# Designing a nanobody against Hfq

A helix-borne glutamine, with leucine and phenylalanine nearby, marks the site studied here on Hfq, an RNA-binding protein from Armatimonadota. All structures and outcomes below come from computation, and none has been measured.

Target sequence: MNKSPLNLQDMFLNQVRKENIGVTIYLIGGVQLRGHVRGFDAFTILLESVGKPTQLVYKHAVTSIVPARPVPNFYSEVHRELSGEKLEREQQPASTTTSQS

Starting nanobody: QVQLVESGGGSAQPGGSLRLSCAVSGSIPNGIAYGWFRQAPGKQRELVARIISFVGETNYADSVKGRFTISRDNGWNTVYLQSNSLKPEDSAVYYCNVIFLMFNGPSLKRYWGQGTQVTVSS

Folding the sequences together gives this model.
């Protein structure tokens, strides 16, 4: 199931875990958690941080995850996902404010 | 929670230059990809340039290769389009776009600016 369909979220998490790349996890509301991903499943991320107990972070509370350095073997997948995007899929940019979702 | 504000549009003579800027603000840091699109009256919106964050890989429409350069200022979360050797066919409304990797829903989410007009006299 894993590689097909494409799951950029899991690919990112697995690569930062595998390569031991530090991350900053941004939560809803702007809270930041810094550490290393030690595991994850469909709903949660296990984050190890210096000087803190290891945390279980729920994915639904995460807005973004910023790696401390480029993540190998990930950005080619982003490029592939976007390579068919030349067209009007996002055609009418009236407003860019996030509407109610 | 994310806003994109384009600036730097205006009028130019053929062969002239304009530098478009897109300020990205909000509670979500660092997009995974940034782009510029344009739409002329009566035409479909088309991709002009895109840059992938961190690695800096770029992609350009054939019609602008060698003339336009996309870049990003990490310190200010701003993306730029340096538009050189402008031609009348470059006249359009230019829109910036940012894409984020999301973890609560679809993997990719796009946000658009409201547009800035570029007019190159014929």

Numbering is sequential along each chain, without an antibody scheme. Swapped residues are the nanobody's, and their contact partners are Hfq's. Each variant is compared with the parent sequence, the best design so far, and replaces it only by ranking higher.

## 1. P29H and I32L

In CDR1, Pro29 rests on Hfq's Tyr26, and Ile32 on Phe74 and Val78. What do histidine and leucine do here?

The variant ranks higher, and both swaps carry forward. Each keeps its partners, while the nanobody's Arg110 stops packing on Glu85. Histidine may suit the aromatic tyrosine, or leucine may fit the hydrophobic helix face better.

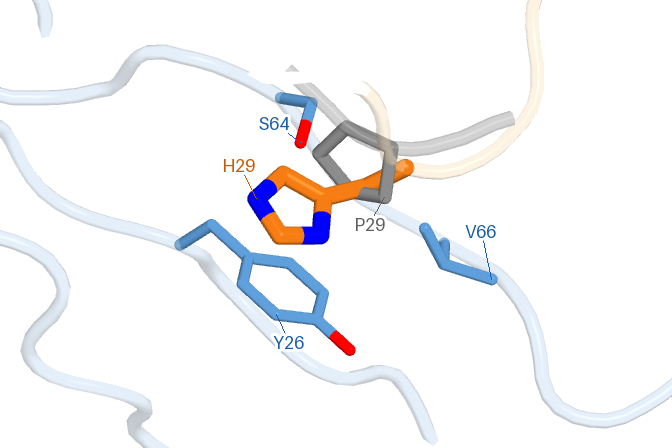
P29H beside Tyr26, Ser64 and Val66, with the old side chain gray, the new one orange and target residues blue. Here and below, any dashes link polar atoms that lie close in one sampled model; the discussion ignores those that don't recur across predictions.

## 2. S53A and R110E

Ser53 in CDR2 grazes Tyr75, and Arg110 in CDR3 forms salt bridges with Glu85 and Glu88. How does trimming one and reversing the other's charge play out?

Predicted affinity is about the same, so the parent sequence stays. The pose shifts, Ala53 still grazes Tyr75, and Glu110 has no lasting partner. The salt bridges appear dispensable here.

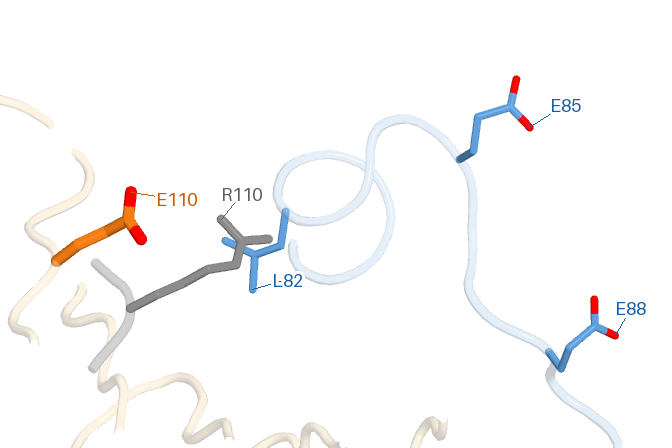
R110E near Hfq's Leu82, Glu85 and Glu88.

## 3. L32N and L101I

Leu32 meets Phe74 and Val78, while Leu101 in CDR3 lies against Leu8, Gln9 and Phe12. What follows from a polar amide and an isomer?

The modelled interface deteriorates sharply, leaving no reliable pose. Asparagine probably suits its hydrophobic neighbors poorly, and isoleucine's earlier branch may also fit badly.

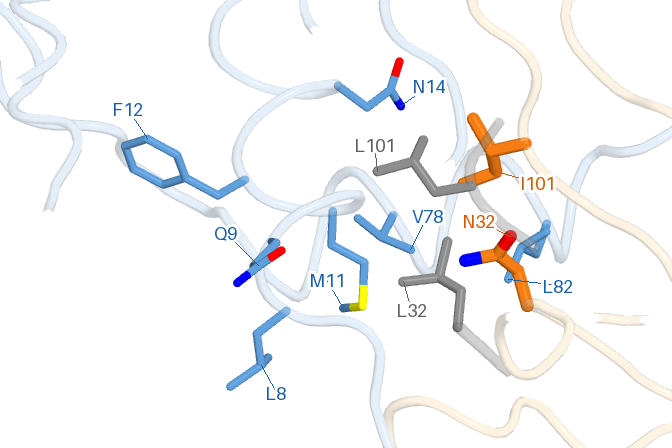
L32N and L101I with Hfq's Leu8, Gln9, Phe12 and Val78.

## 4. F103L and R110Y

Phe103 in CDR3 nestles among Gln9, Phe12, Leu13, Val62 and Ile65; Arg110 pairs with glutamates. How do leucine and tyrosine compare?

The variant ranks far lower and cannot be placed with confidence. Since position 110 has tolerated charge reversal, an underfilled pocket at 103 is the likelier cause.

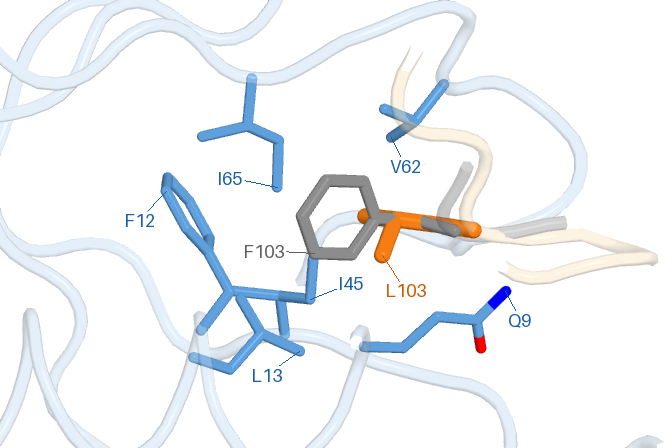
F103L among Hfq's Phe12, Leu13, Val62 and Ile65.

## 5. F54L and L108F

Phe54 in CDR2 touches Pro67, Arg69, Pro70 and Tyr75, and Leu108 in CDR3 touches Leu8 and Glu81. What if they trade side chains?

The trade is predicted to destabilize the complex severely, and the pose becomes uncertain. A ring at 108 might crowd Leu8, though neither swap is tested alone.

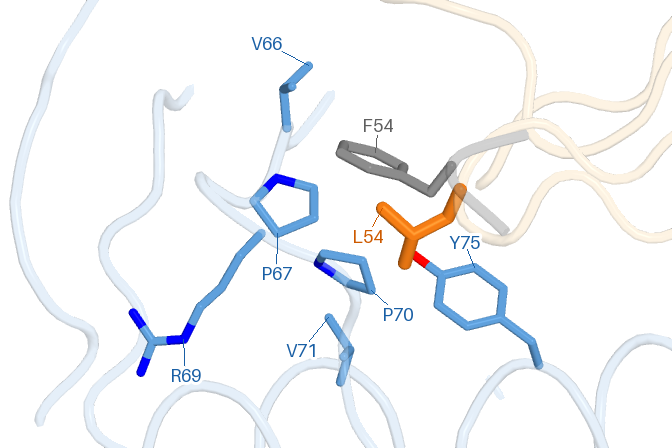
F54L, overlaid on the parent pose, near Hfq's Pro67, Pro70 and Tyr75.

## 6. F103Y and P106H

Phe103 occupies its largely hydrophobic pocket, and Pro106 brushes Gln9. What do an added hydroxyl and a histidine bring?

Predicted affinity is much lower, with no dependable binding arrangement. Burying a hydroxyl could be costly, and losing proline could loosen CDR3.

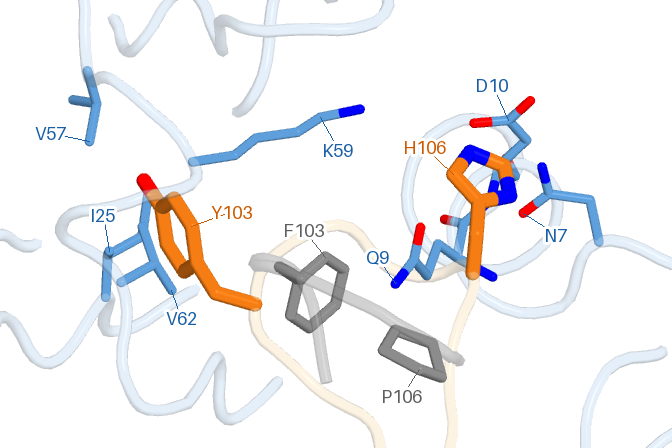
F103Y and P106H, overlaid on the parent pose, near Hfq's Gln9 and Val62.

## 7. L32Y and S53F

Leu32 sits on Phe74 and Val78, and Ser53 skims Tyr75. How do aromatic rings fare at both positions?

They are predicted to diminish binding greatly, and no convincing pose emerges. Either ring may be too bulky beside this helix.

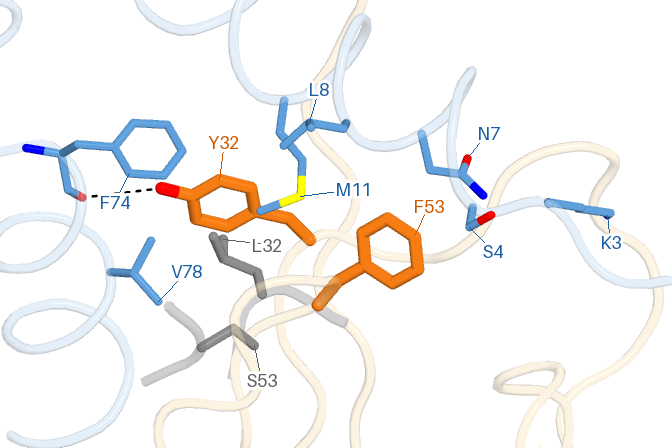
L32Y and S53F with Hfq's Leu8, Phe74 and Val78.

## 8. L32M and R110Q

Here Leu32, against Phe74 and Val78, becomes a flexible methionine, and Arg110, beside Glu85 and Glu88, turns neutral. What is the effect?

The variant ranks far lower, its placement unresolved. Given variant 2, lost charge seems insufficient explanation; position 32 may need a compact, branched side chain.

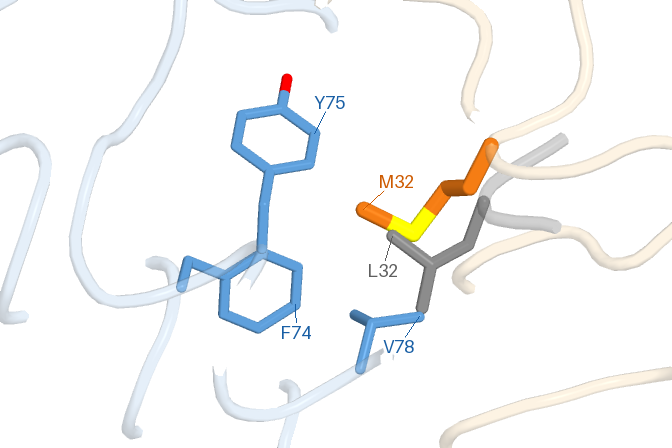
L32M beside Hfq's Phe74, Tyr75 and Val78.

## 9. G105S and R110E

Gly105 in CDR3 hydrogen-bonds through its backbone to Gln9, and Arg110 bridges to the glutamates. What happens with serine and glutamate?

The modelled interface deteriorates drastically, without a trustworthy pose. R110E was tolerated alongside S53A, so suspicion falls on G105S: the loop may need a backbone shape that favors glycine.

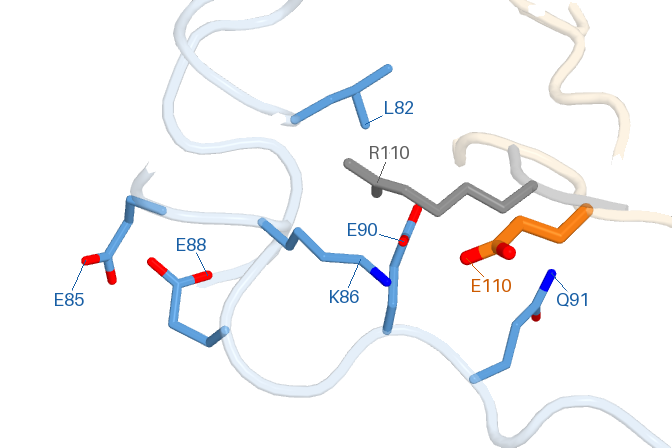
R110E near Hfq's Glu85, Lys86 and Glu88.

## 10. I28L and S107P

Ile28 in CDR1 has no consistent partner, while Ser107 in CDR3 leans on Gln9. What do leucine and proline change?

Together they are predicted to boost binding, and both join the parent sequence. Leu28 reaches Tyr26, and Pro107 keeps the Gln9 contact. Extra packing or a stiffer loop could explain the gain.

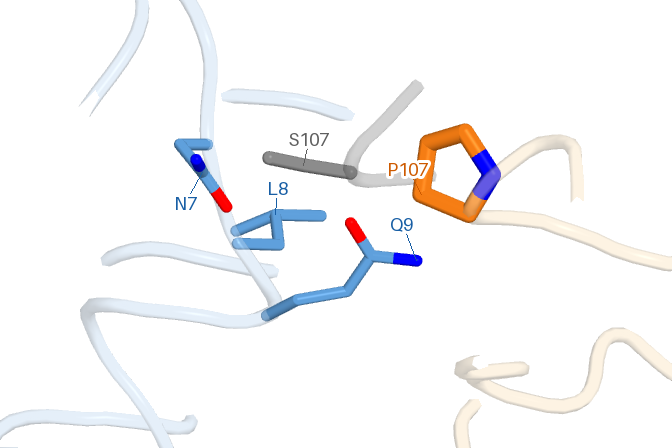
S107P beside Hfq's Asn7, Leu8 and Gln9.

## 11. I52V and L101I

Ile52 in CDR2 packs against Tyr75, Val78 and His79, and Leu101 against Leu8, Gln9 and Phe12. How much do these conservative swaps matter?

Predicted affinity is far lower, and the pose is indeterminate. L101I recurs from variant 3, suggesting that leucine's shape matters, although valine may also leave a gap.

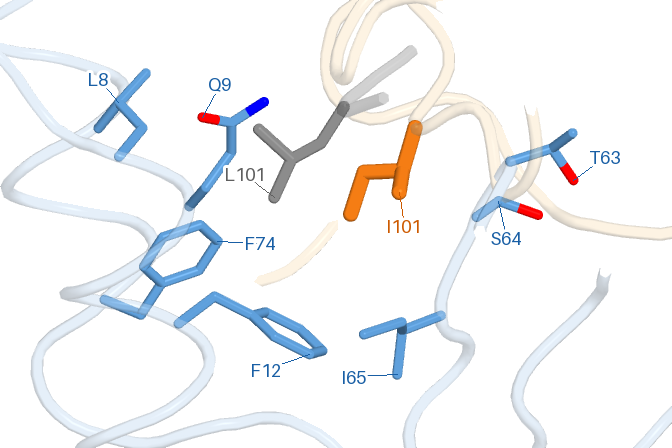
L101I, overlaid on the parent pose, near Hfq's Leu8, Gln9 and Phe12.

## 12. E57R and P107N

Glu57 in CDR2 lightly touches Ser76 and His79, and Pro107 rests on Gln9. Where do arginine and asparagine lead?

The variant ranks much lower and finds no settled orientation. Arginine may be unwelcome near histidine, or asparagine may disturb CDR3; the earlier serine shows that proline is not essential.

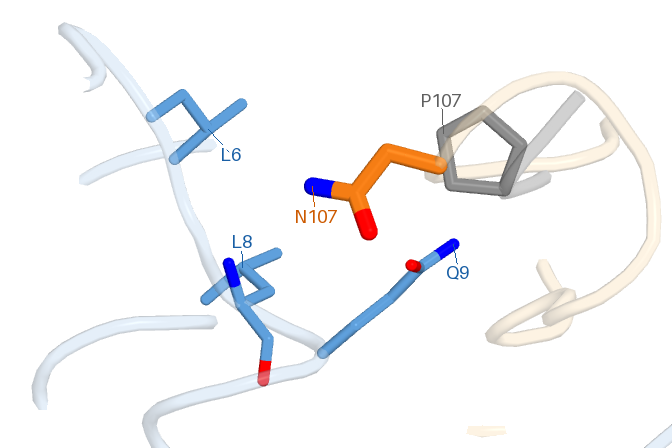
P107N near Hfq's Leu6, Leu8 and Gln9.

## 13. I52G and N104S

Ile52 covers Tyr75, Val78 and His79, while Asn104 in CDR3 grazes Hfq's Ile28, Lys59, His60, Val62 and Thr63. What does shrinking both do?

It is predicted to destabilize the complex greatly, leaving the pose in doubt. Glycine removes substantial hydrophobic packing, plausibly the larger loss.

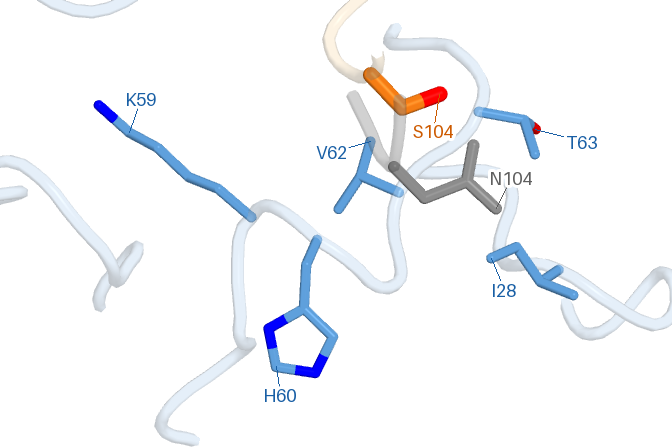
N104S near Hfq's Lys59, His60 and Val62.

## 14. R50I and F103T

Arg50 in CDR2 packs on Leu82 and hydrogen-bonds to its backbone; Phe103 fills the pocket by Phe12. How do isoleucine and threonine perform?

The modelled interface deteriorates severely, and no pose is credible. Isoleucine cannot make that hydrogen bond, and threonine probably leaves the pocket mostly empty.

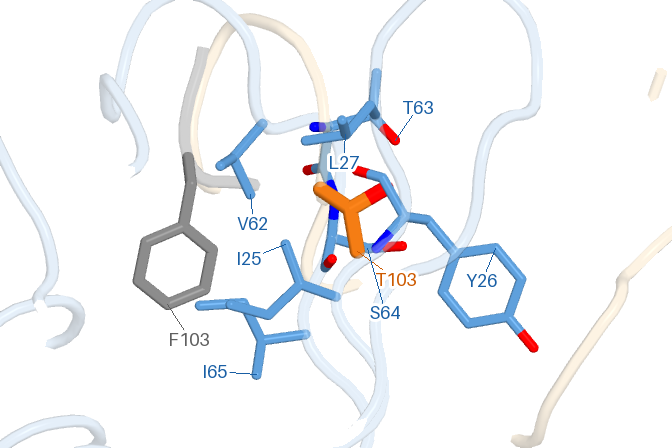
F103T, overlaid on the parent pose, near Hfq's Val62, Ser64 and Ile65.

## 15. E57A and I99L

Glu57 skims Ser76 and His79, and Ile99 in CDR3 contacts Leu82. What comes of alanine and leucine?

The variant ranks lower. Ala57 packs on His79 and Leu99 retains Leu82, but the pose shifts. These contacts do not explain the decline.

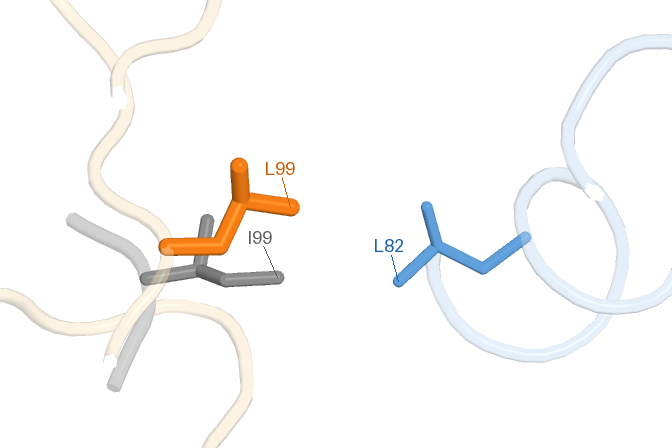
I99L beside Hfq's Leu82.

## 16. L28W and L101A

Leu28 touches Tyr26, and Leu101 touches Leu8, Gln9 and Phe12. What if the first grows and the second shrinks?

The pair is predicted to diminish binding sharply, with no reliable placement. Alanine likely leaves a cavity, and tryptophan may add crowding.

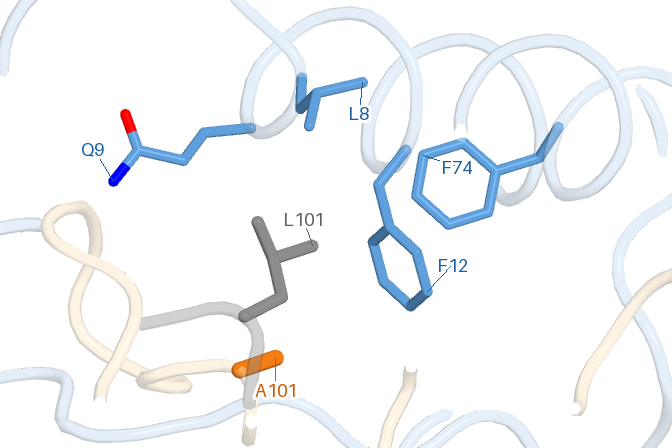
L101A, overlaid on the parent pose, near Hfq's Leu8, Gln9 and Phe12.

## 17. G31L and F54G

Gly31 in CDR1 lacks a steady partner, while Phe54 lies on Pro70 and Tyr75. What results from adding one side chain and removing another?

Predicted affinity is much higher, and both swaps carry forward. Leu31 only grazes Tyr75, Gly54 has no lasting contact, and Pro107 leaves Gln9. However, the pose shifts: the nanobody's Asn30 hydrogen-bonds to the backbone of Ile65, and its framework Gln44 and Arg45 engage Leu87 and Glu88, respectively. The benefit probably comes from this repositioning, which neither swap can claim alone.

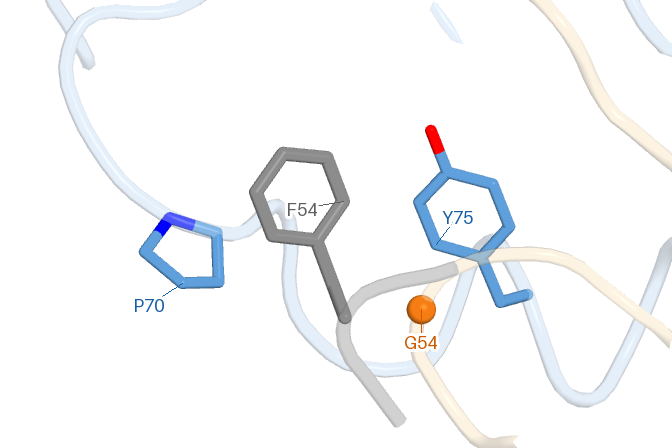
F54G near Hfq's Pro70 and Tyr75.

## 18. N30I and E57Y

Asn30 packs on Ser64 and hydrogen-bonds to the Ile65 backbone; Glu57 now packs on and hydrogen-bonds to His79. How do more hydrophobic replacements compare?

The variant ranks far lower. Tyr57 packs against Tyr75, Ser76 and His79, and Pro107 regains Gln9, but Ile30 merely brushes Tyr75. Both hydrogen bonds vanish, and the nanobody's His29 loses Tyr26, Ser64 and Val66. CDR1 apparently comes away from Hfq's strands.

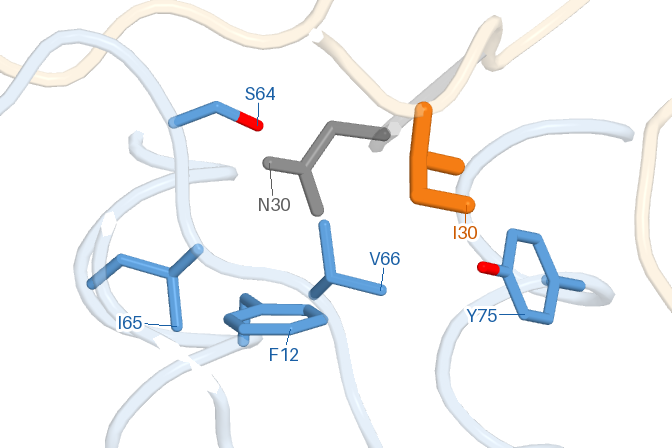
N30I with Hfq's Ser64, Ile65, Val66 and Tyr75.

## 19. L32F and F103Y

Leu32 still meets Phe74 and Val78, and Phe103 still sits among Gln9, Phe12, Leu13, Val62 and Ile65. What does enlarging both do?

The modelled interface deteriorates sharply, and the pose is unreliable. This echoes variants 6 and 7, suggesting little room for a hydroxyl at 103 or a ring at 32.

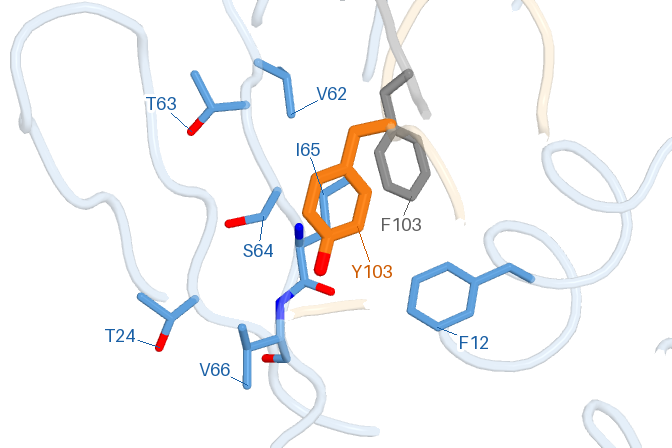
F103Y, overlaid on the parent pose, near Hfq's Phe12, Val62 and Ile65.

## What this target wants

Variant 17 is the best overall, combining I28L, P29H, G31L, I32L, F54G and S107P. It ranks far higher than the start, with a confidently predicted interface.

Final nanobody: QVQLVESGGGSAQPGGSLRLSCAVSGSLHNLLAYGWFRQAPGKQRELVARIISGVGETNYADSVKGRFTISRDNGWNTVYLQSNSLKPEDSAVYYCNVIFLMFNGPPLKRYWGQGTQVTVSS

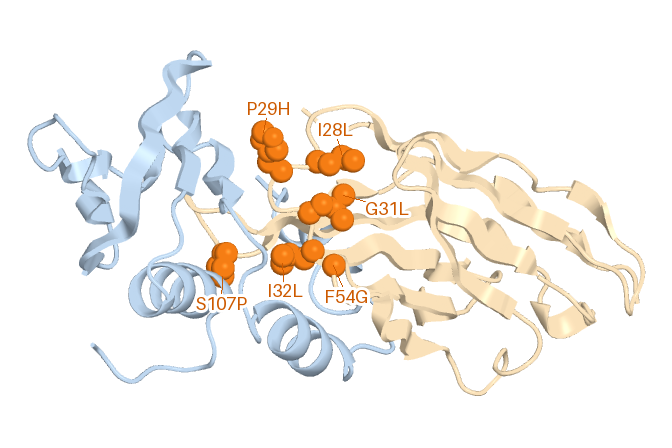
The final complex, with Hfq pale blue, the nanobody pale orange and changed side chains as orange spheres.

Because swaps come in pairs, individual preferences remain inferences. The predictions favor Leu101 and Phe103 in the nanobody's CDR3, against the hydrophobic surface around Hfq's Phe12, with glycine retained at 105. Along Hfq's later helices, they favor branched aliphatic side chains, Leu32, Ile52 and Ile99, and a small Gly54 paired with Leu31.

They also favor the nanobody's hydrogen-bonding residues: His29 at Ser64, Asn30 at Ile65, Arg50 at Leu82 and Glu57 at His79. Framework Arg45 and Leu47 add backbone bonds to Hfq's Glu88 and Lys86, while the charge at 110 appears less important.

The predictions argue against polar, aromatic or flexible replacements at 32, reshaping the side chains at 101 or 103, shrinking 52, and trading the hydrogen bonds at 30 and 57 for hydrophobic bulk.